# Substitutions in a minibinder against ribonuclease VapC

Target, ribonuclease VapC: MIVIVADTSALLASVDESHPAMEASRSVLEHAGLIVLSPLVLAEADHLLRRIAGAAVRQEFLDGIVEETRRGRVKLPEITGDVMAASRGVMRRYGALDLDLADAVNVVLASEFRTDAVLTFDRRDFRSIRPLTAHKTFRILPDDM

Starting binder: SLEEELARQKEYLAKGEALIAKLEAFGKENGEEAEAQDIIALHKFMAEHAPNAEELKIAYEELVHSVEDLVKEVEAQ

In silico complex, binder last:
């Protein structure tokens, strides 16, 4: 069973029939045993889907998240003050990357859920960041499949 | 052995606490309190989630690196 942290870009690709990485991203999501979905990522995905997709696609996406959460396959973790503070520490440590808060939160969540696997297209940032665990590098999916 | 593992865990925890105290003082003396707290928060998170001495060592090394960077930043002012 694989635990993955989902980032916005690859998550959106998984529901875009025209995206060249749609099949690969969907495959990662389908084979994951647990998908860690930051509420920050979920909100960003919802916002972007309002702009780039029809109402049916957006509704199906959100309904899917609700259903997978009920099944325990998607986890929407609590973003506590401690997670936020640690995330600010990540942003400071990697100041040259100018990380978005959502990216930094995903680094912290990967540590909390003991995984090196991130579903993302942000190869440059995640290749540069060292996991907070004993993992040597992040596994950037779907690329590292 | 288990005894060697626990001794290493205690060593890294103690080293981290000592360095945090120095960092807090440094931050206060140089007006870098917010920066020091960001560094401490990341370290505390890593140390709290570390299951063994290897990860406590990684948390300590991250703290050292971050403290060194802050000191260099302040000295460049």
């Amino acid at each position: 069973m694989i635990v993955i942290v989902a980032d916005t870009s690859a998550l959106l690709a998984s529901v875009d029939e025209s995206h060249p990485a749609m099949e690969a991203s969907r495959s990662v999501l389908e084979h994951a045993g647990l998908i860690v979905l930051s509420p920050l990522v979920l909100a960003e995905a919802d916002h972007l889907l309002r702009r780039i997709a029809g109402a049916a696609v957006r509704q199906e996406f959100l309904d899917g998240i609700v259903e997978e959460t009920r099944r325990g396959r998607v986890k929407l973790p609590e973003i506590t003050g401690d997670v936020m503070a640690a995330s600010r520490g990540v942003m400071r440590r990697y100041g040259a990357l100018d990380l978005d808060l959502a990216d930094a939160v995903n680094v912290v969540l990967a540590s909390e859920f003991r995984t090196d696997a991130v579903l993302t297209f942000d190869r440059r940032d995640f290749r540069s960041i060292r996991p907070l665990t004993a993992h040597k590098t992040f596994r950037i999916l779907p690329d590292d499949m | 052995s288990l005894e060697e593992e626990l001794a290493r865990q205690k060593e890294y925890l103690a080293k981290g606490e000592a360095l945090i105290a120095k960092l807090e003082a440094f931050g206060k003396e140089n007006g870098e309190e917010a920066e020091a707290q960001d560094i401490i928060a990341l370290h505390k998170f890593m140390a709290e989630h570390a299951p063994n001495a290897e990860e406590l060592k990684i948390a300590y090394e991250e703290l050292v690196h971050s403290v060194e960077d802050l000191v260099k930043e302040v000295e460049a002012q």

All structures and outcomes here were predicted by computation, not measured.

## D38Y

D38, in binder helix 2, lay against target R92 and formed a salt bridge with it. Set against the starting design, the D38Y variant had far inferior predicted binding. No reliable bound arrangement emerged. The charge pair may have mattered in this background, which need not mean that tyrosine could never fit here.

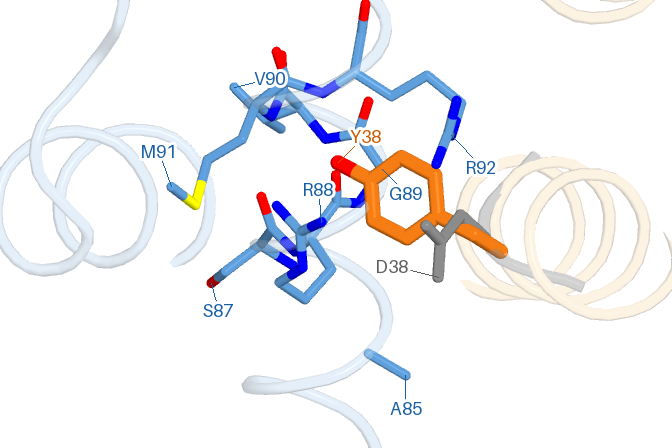
D38Y overlaid on the earlier pose, with the old side chain gray, the new one orange, and target residues including R88 and R92 blue. In every panel, a dashed line is a polar contact in that particular model; the text counts only contacts that most of the models share.

## E35Q/D38V

These substitutions removed two helix 2 acids that touched target R92. E35Q/D38V was likely a large setback. The binder could not be placed with confidence, perhaps because less negative charge faced the arginine.

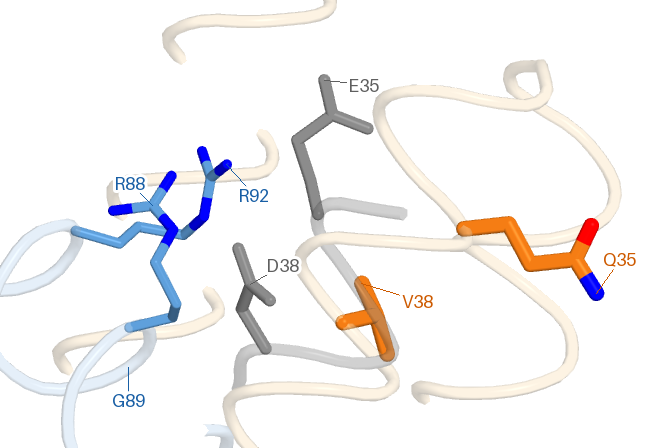
E35Q/D38V overlaid on the earlier pose, near target R88, G89 and R92.

## E55A/E62Q

In binder helix 3, E55 formed a salt bridge with target R114, rested against target T133 and A134, and hydrogen-bonded to the latter's backbone. Binder E62 grazed target R93. In the variant, predicted recognition of the target was much poorer. The complex was uncertain. Alanine can supply neither polar interaction, a plausible cause, although E62Q may have contributed.

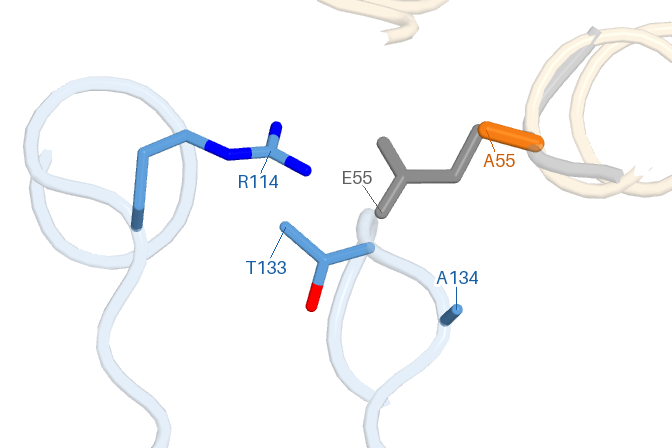
E55A overlaid on the earlier pose, near target R114, T133 and A134.

## L42F/E54K

Binder L42, in helix 2, nestled against target G89, V90 and L132, while binder E54, in helix 3, brushed target A134. Compared with the starting design, modelled binding was far inferior. No dependable pose resulted. Phenylalanine may have crowded the leucine's site, or lysine may have been unwelcome near an arginine-rich surface.

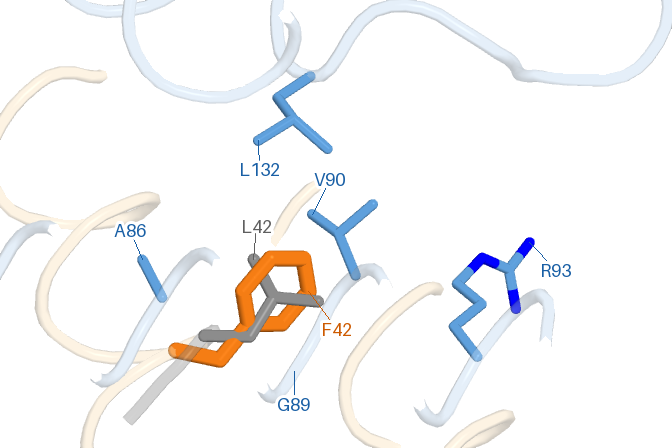
L42F beside target G89, V90 and L132.

## E55D

This substitution shortened the binder acid that reached target R114, T133 and A134. E55D was likely a setback. D55 kept the salt bridge but lost the packing and the backbone hydrogen bond. Binder I58 gained contact with target T133, while binder I39 left target R92. Charge alone was apparently insufficient, and glutamate's extra methylene probably supplied the reach to the target loop.

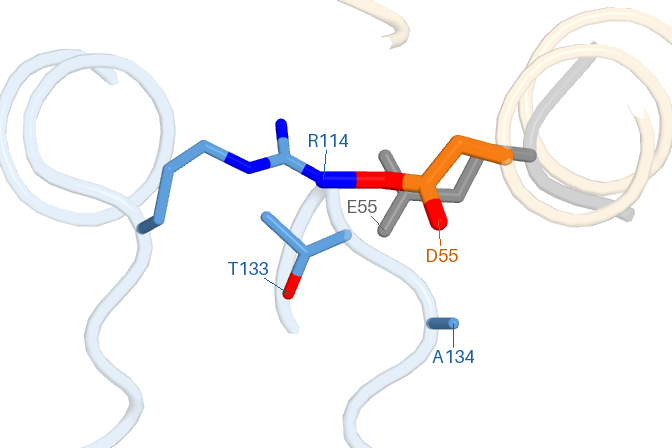
E55D beside target R114, T133 and A134.

## L42Y/F45I/M46V/H49W

Along binder helix 2, L42 contacted target G89, V90 and L132, F45 covered target A86 and V108, M46 met target L132, and H49 skimmed target R114. Predicted recognition was much poorer in this variant. It had no convincing placement. Reshaping so much of the hydrophobic face may have spoiled the fit, but no single substitution could be blamed.

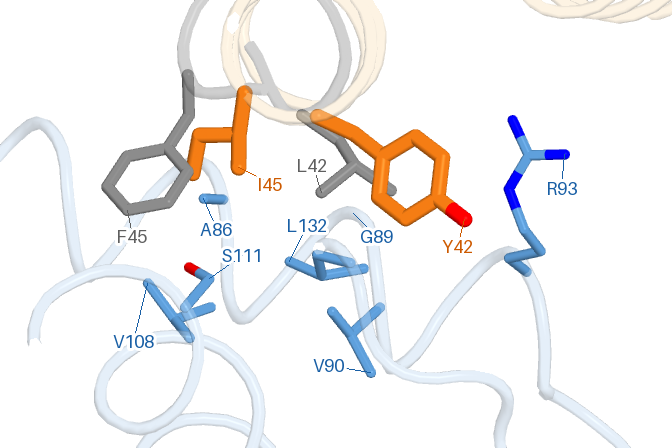
L42Y and F45I beside target A86, V90, V108 and L132.

## A41R/E55L

Binder A41, in helix 2, sat against target A85, and binder E55 held target R114, T133 and A134. Against the starting design, still the current lead, computed binding was far inferior. The pose was unresolved. Leucine cannot reproduce glutamate's polar bonds, and arginine may have been too large for the alanine's place.

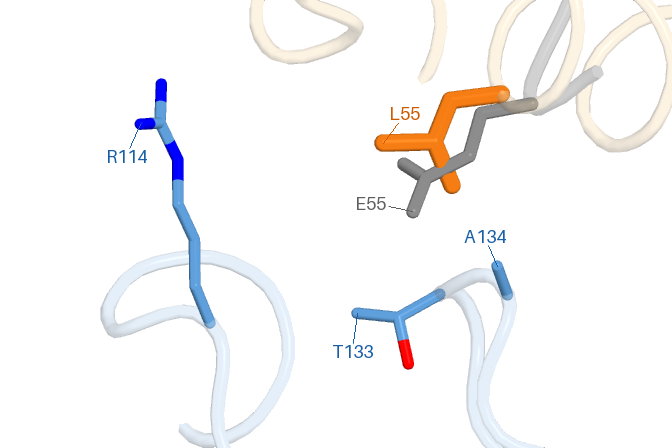
E55L beside target R114, T133 and A134.

## D38N/E62M

Binder D38 had paired with target R92, while binder E62 scarcely reached target R93. D38N/E62M was likely an improvement, and it became the current lead.

N38 lay against target R88, and M62 against target R93. Elsewhere in the binder, L42 gained target A86, F45 gained target E112, D69 formed a salt bridge with target R93, and E48 no longer sat near the like-charged target D82. Methionine may have suited the hydrocarbon stem of the arginine, though the two substitutions were not tested separately.

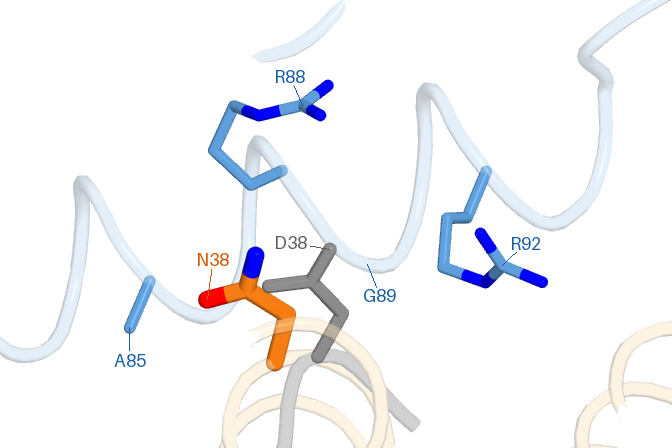
D38N beside target A85, R88, G89 and R92.

## A41W/H49W/E54V/M62L

In the new lead, binder A41, E54 and M62 touched target A85, A134 and R93, respectively, and binder H49 made a backbone hydrogen bond with target R114. The variant's predicted recognition was much poorer. No trustworthy complex formed. Two bulky tryptophans may have obstructed close approach, among other possible causes.

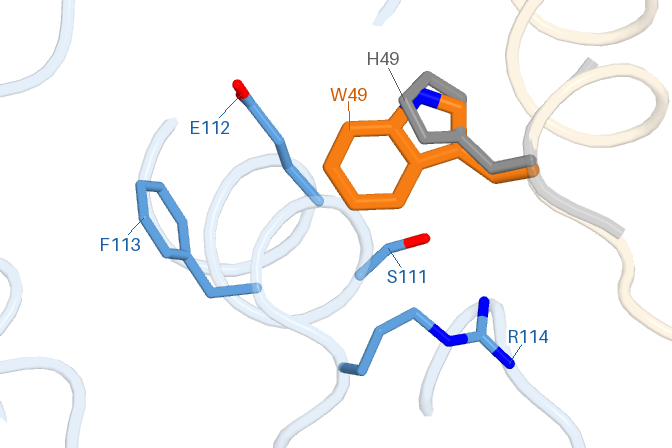
H49W overlaid on the earlier pose, near target E112 and R114.

## E55F/H65D

Binder E55 still engaged target R114, T133 and A134, while H65, further along the same helix, leaned on target R93. Set against the current lead, the variant had far inferior modelled binding. Its placement was doubtful. Loss of the glutamate's polar bonds again offered an explanation, but H65D's share was unknown.

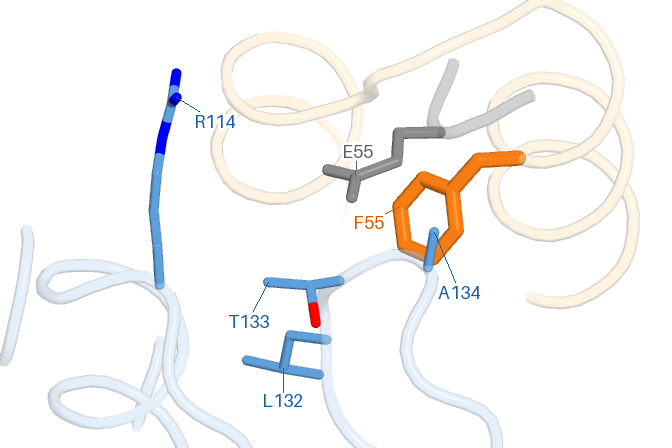
E55F beside target R114, T133 and A134.

## S66R

S66, in binder helix 3, made only glancing contact with target R93. S66R was likely a major setback. No clear binding mode remained. A long, positive side chain near target R92 and R93 probably brought repulsion, crowding or both.

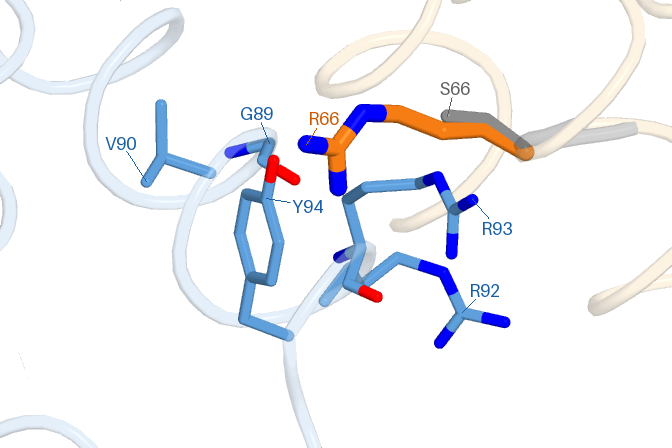
S66R overlaid on the earlier pose, near target R92, R93 and Y94.

## A41Y

The methyl group of binder A41 rested on target A85. With tyrosine there, predicted recognition was much poorer. The binder shifted, and Y41 found no consistent partner. Binder E35 and I39 lost target R92, and binder F45 lost target E112. This single substitution suggested that the helices met too closely here to admit a ring.

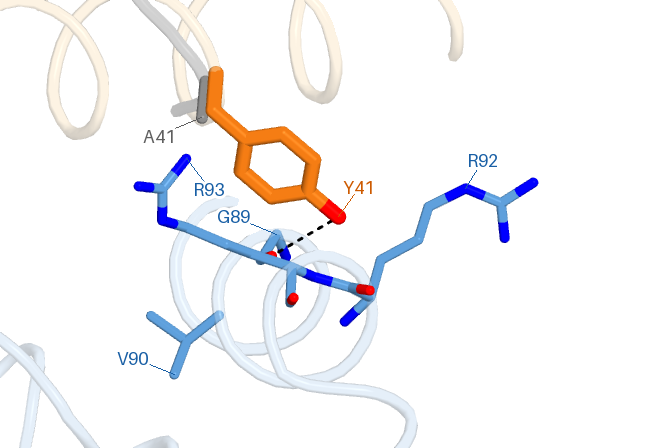
A41Y with the old binder overlaid on the new pose, near target G89, V90, R92 and R93.

## I58Y/E73D

In binder helix 3, I58 touched target A134, and E73 formed a salt bridge with target R92. Relative to the current lead, computed binding was inferior. Yet Y58 contacted target R130, L132 and T133 and hydrogen-bonded to the backbone of target P131, and D73 kept the salt bridge. Binder E35 lost target R92, but the contacts did not clearly explain the decline.

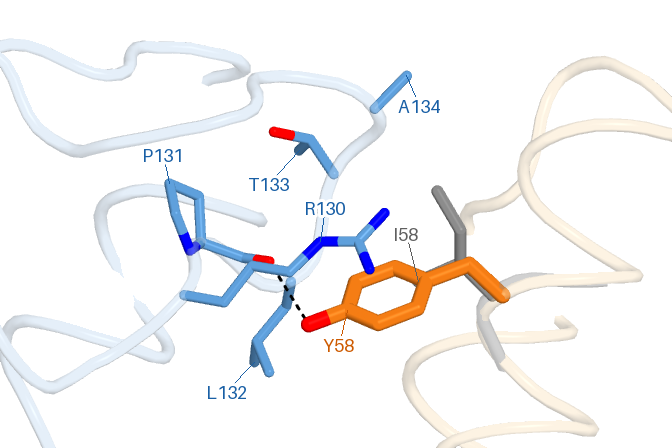
I58Y beside target R130, P131, L132 and T133.

## A41V/E55Q

Binder A41 adjoined target A85, and binder E55 bonded to target R114 and A134. A41V/E55Q was likely a large setback. The binder lacked a credible pose. Glutamine kept glutamate's length without its charge, and valine added branching at a seemingly tight spot, so either could have been responsible.

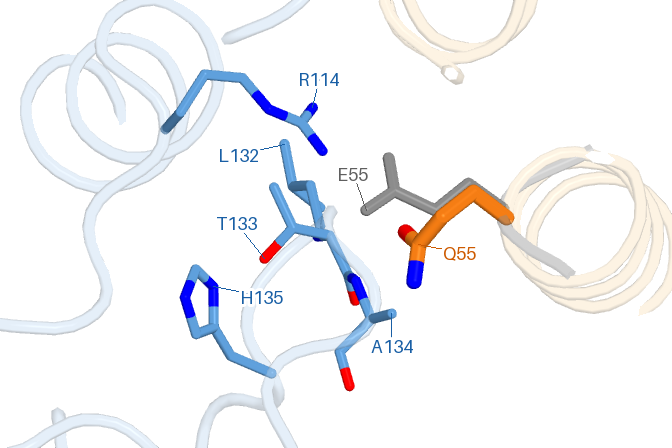
E55Q overlaid on the earlier pose, near target R114, T133 and A134.

## H49R

H49, in binder helix 2, had a backbone hydrogen bond with target R114. In the H49R variant, predicted recognition was better, and the substitution joined D38N/E62M in the current lead. R49 only grazed target R114, and binder F45 lost target E112, so the contacts left the gain unexplained.

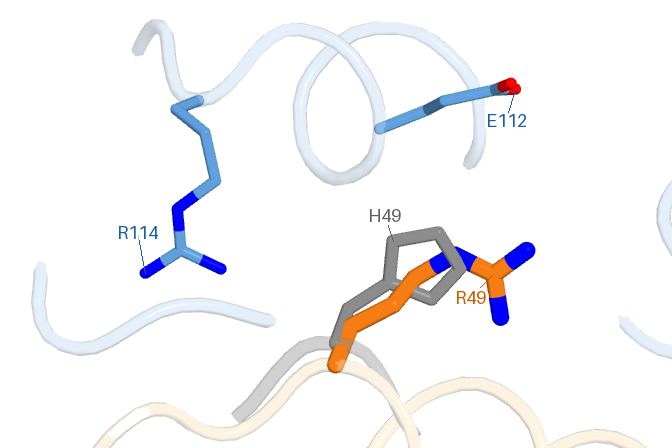
H49R beside target E112 and R114.

## L2E/N38Y/F45Y/H65E

In the binder, L2 of helix 1 had no consistent target contact, N38 touched target R88, F45 covered target A86 and V108, and H65 met target R93. Set against the current lead, the variant had superior predicted binding, and all four substitutions were kept.

E2 still had no regular partner, and both tyrosines retained their predecessors' contacts. E65 formed a salt bridge with target R93 as binder D69 lost its own, and binder M62 gained target L132. The new charge pair may have helped, but its effect was not isolated. Tyrosine at binder position 38, so costly in the starting design, was accommodated here, suggesting that its effect depended on the other substitutions.

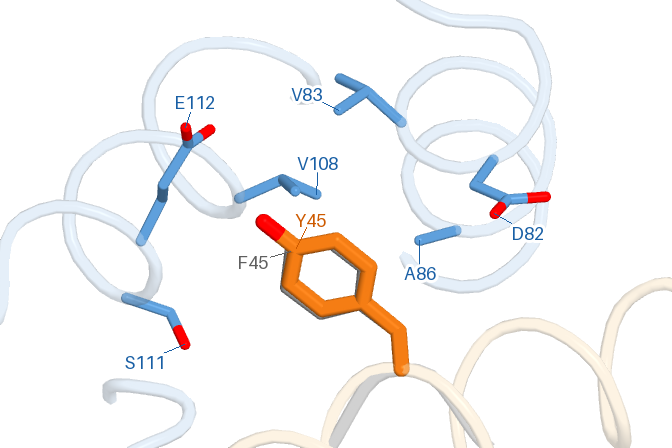
F45Y beside target A86, V108 and E112.

## What the predictions favored

The best design carried L2E/D38Y/F45Y/H49R/E62M/H65E. It had a confidently modelled interface and was predicted to bind far better than the start.

Final binder: SEEEELARQKEYLAKGEALIAKLEAFGKENGEEAEAQYIIALHKYMAERAPNAEELKIAYEMLVESVEDLVKEVEAQ

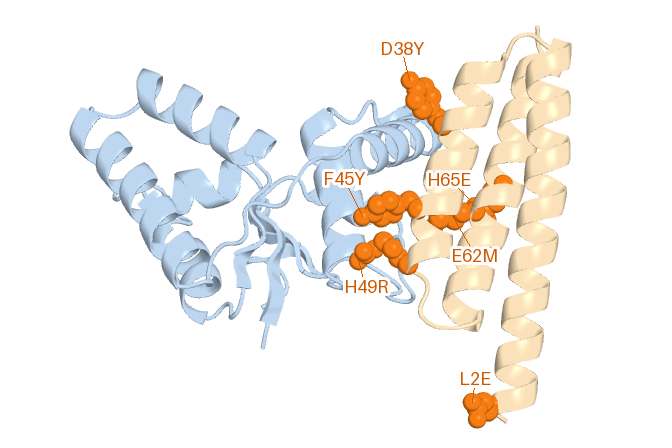
The final complex, with the target pale blue, the binder pale orange, and side chains that differ from the start as orange spheres.

The predictions favored a hydrophobic center on binder helix 2: a small alanine at 41 against target A85, leucine at 42 against target A86, G89, V90 and L132, an aromatic ring at 45 over target A86 and V108, and methionine at 46 against target L132. On binder helix 3, isoleucine at 58 met target A134, and methionine at 62 met target R93, R130 and L132.

Around this center, they favored acids facing the target's arginines. Binder position 55 appeared to need both the charge and the length of glutamate to engage target R114 and the backbone of target A134. Binder E35 and E73 paired with target R92, and binder E65 with target R93. Arginine was favored at binder position 49 for unclear reasons, and the choice at 38 depended on context.

The predictions argued against bulk at binder position 41, arginine at 66, and any tested replacement of E55. Aromatic rings at binder positions 42 and 58 also fared poorly, although they were only tried alongside other substitutions.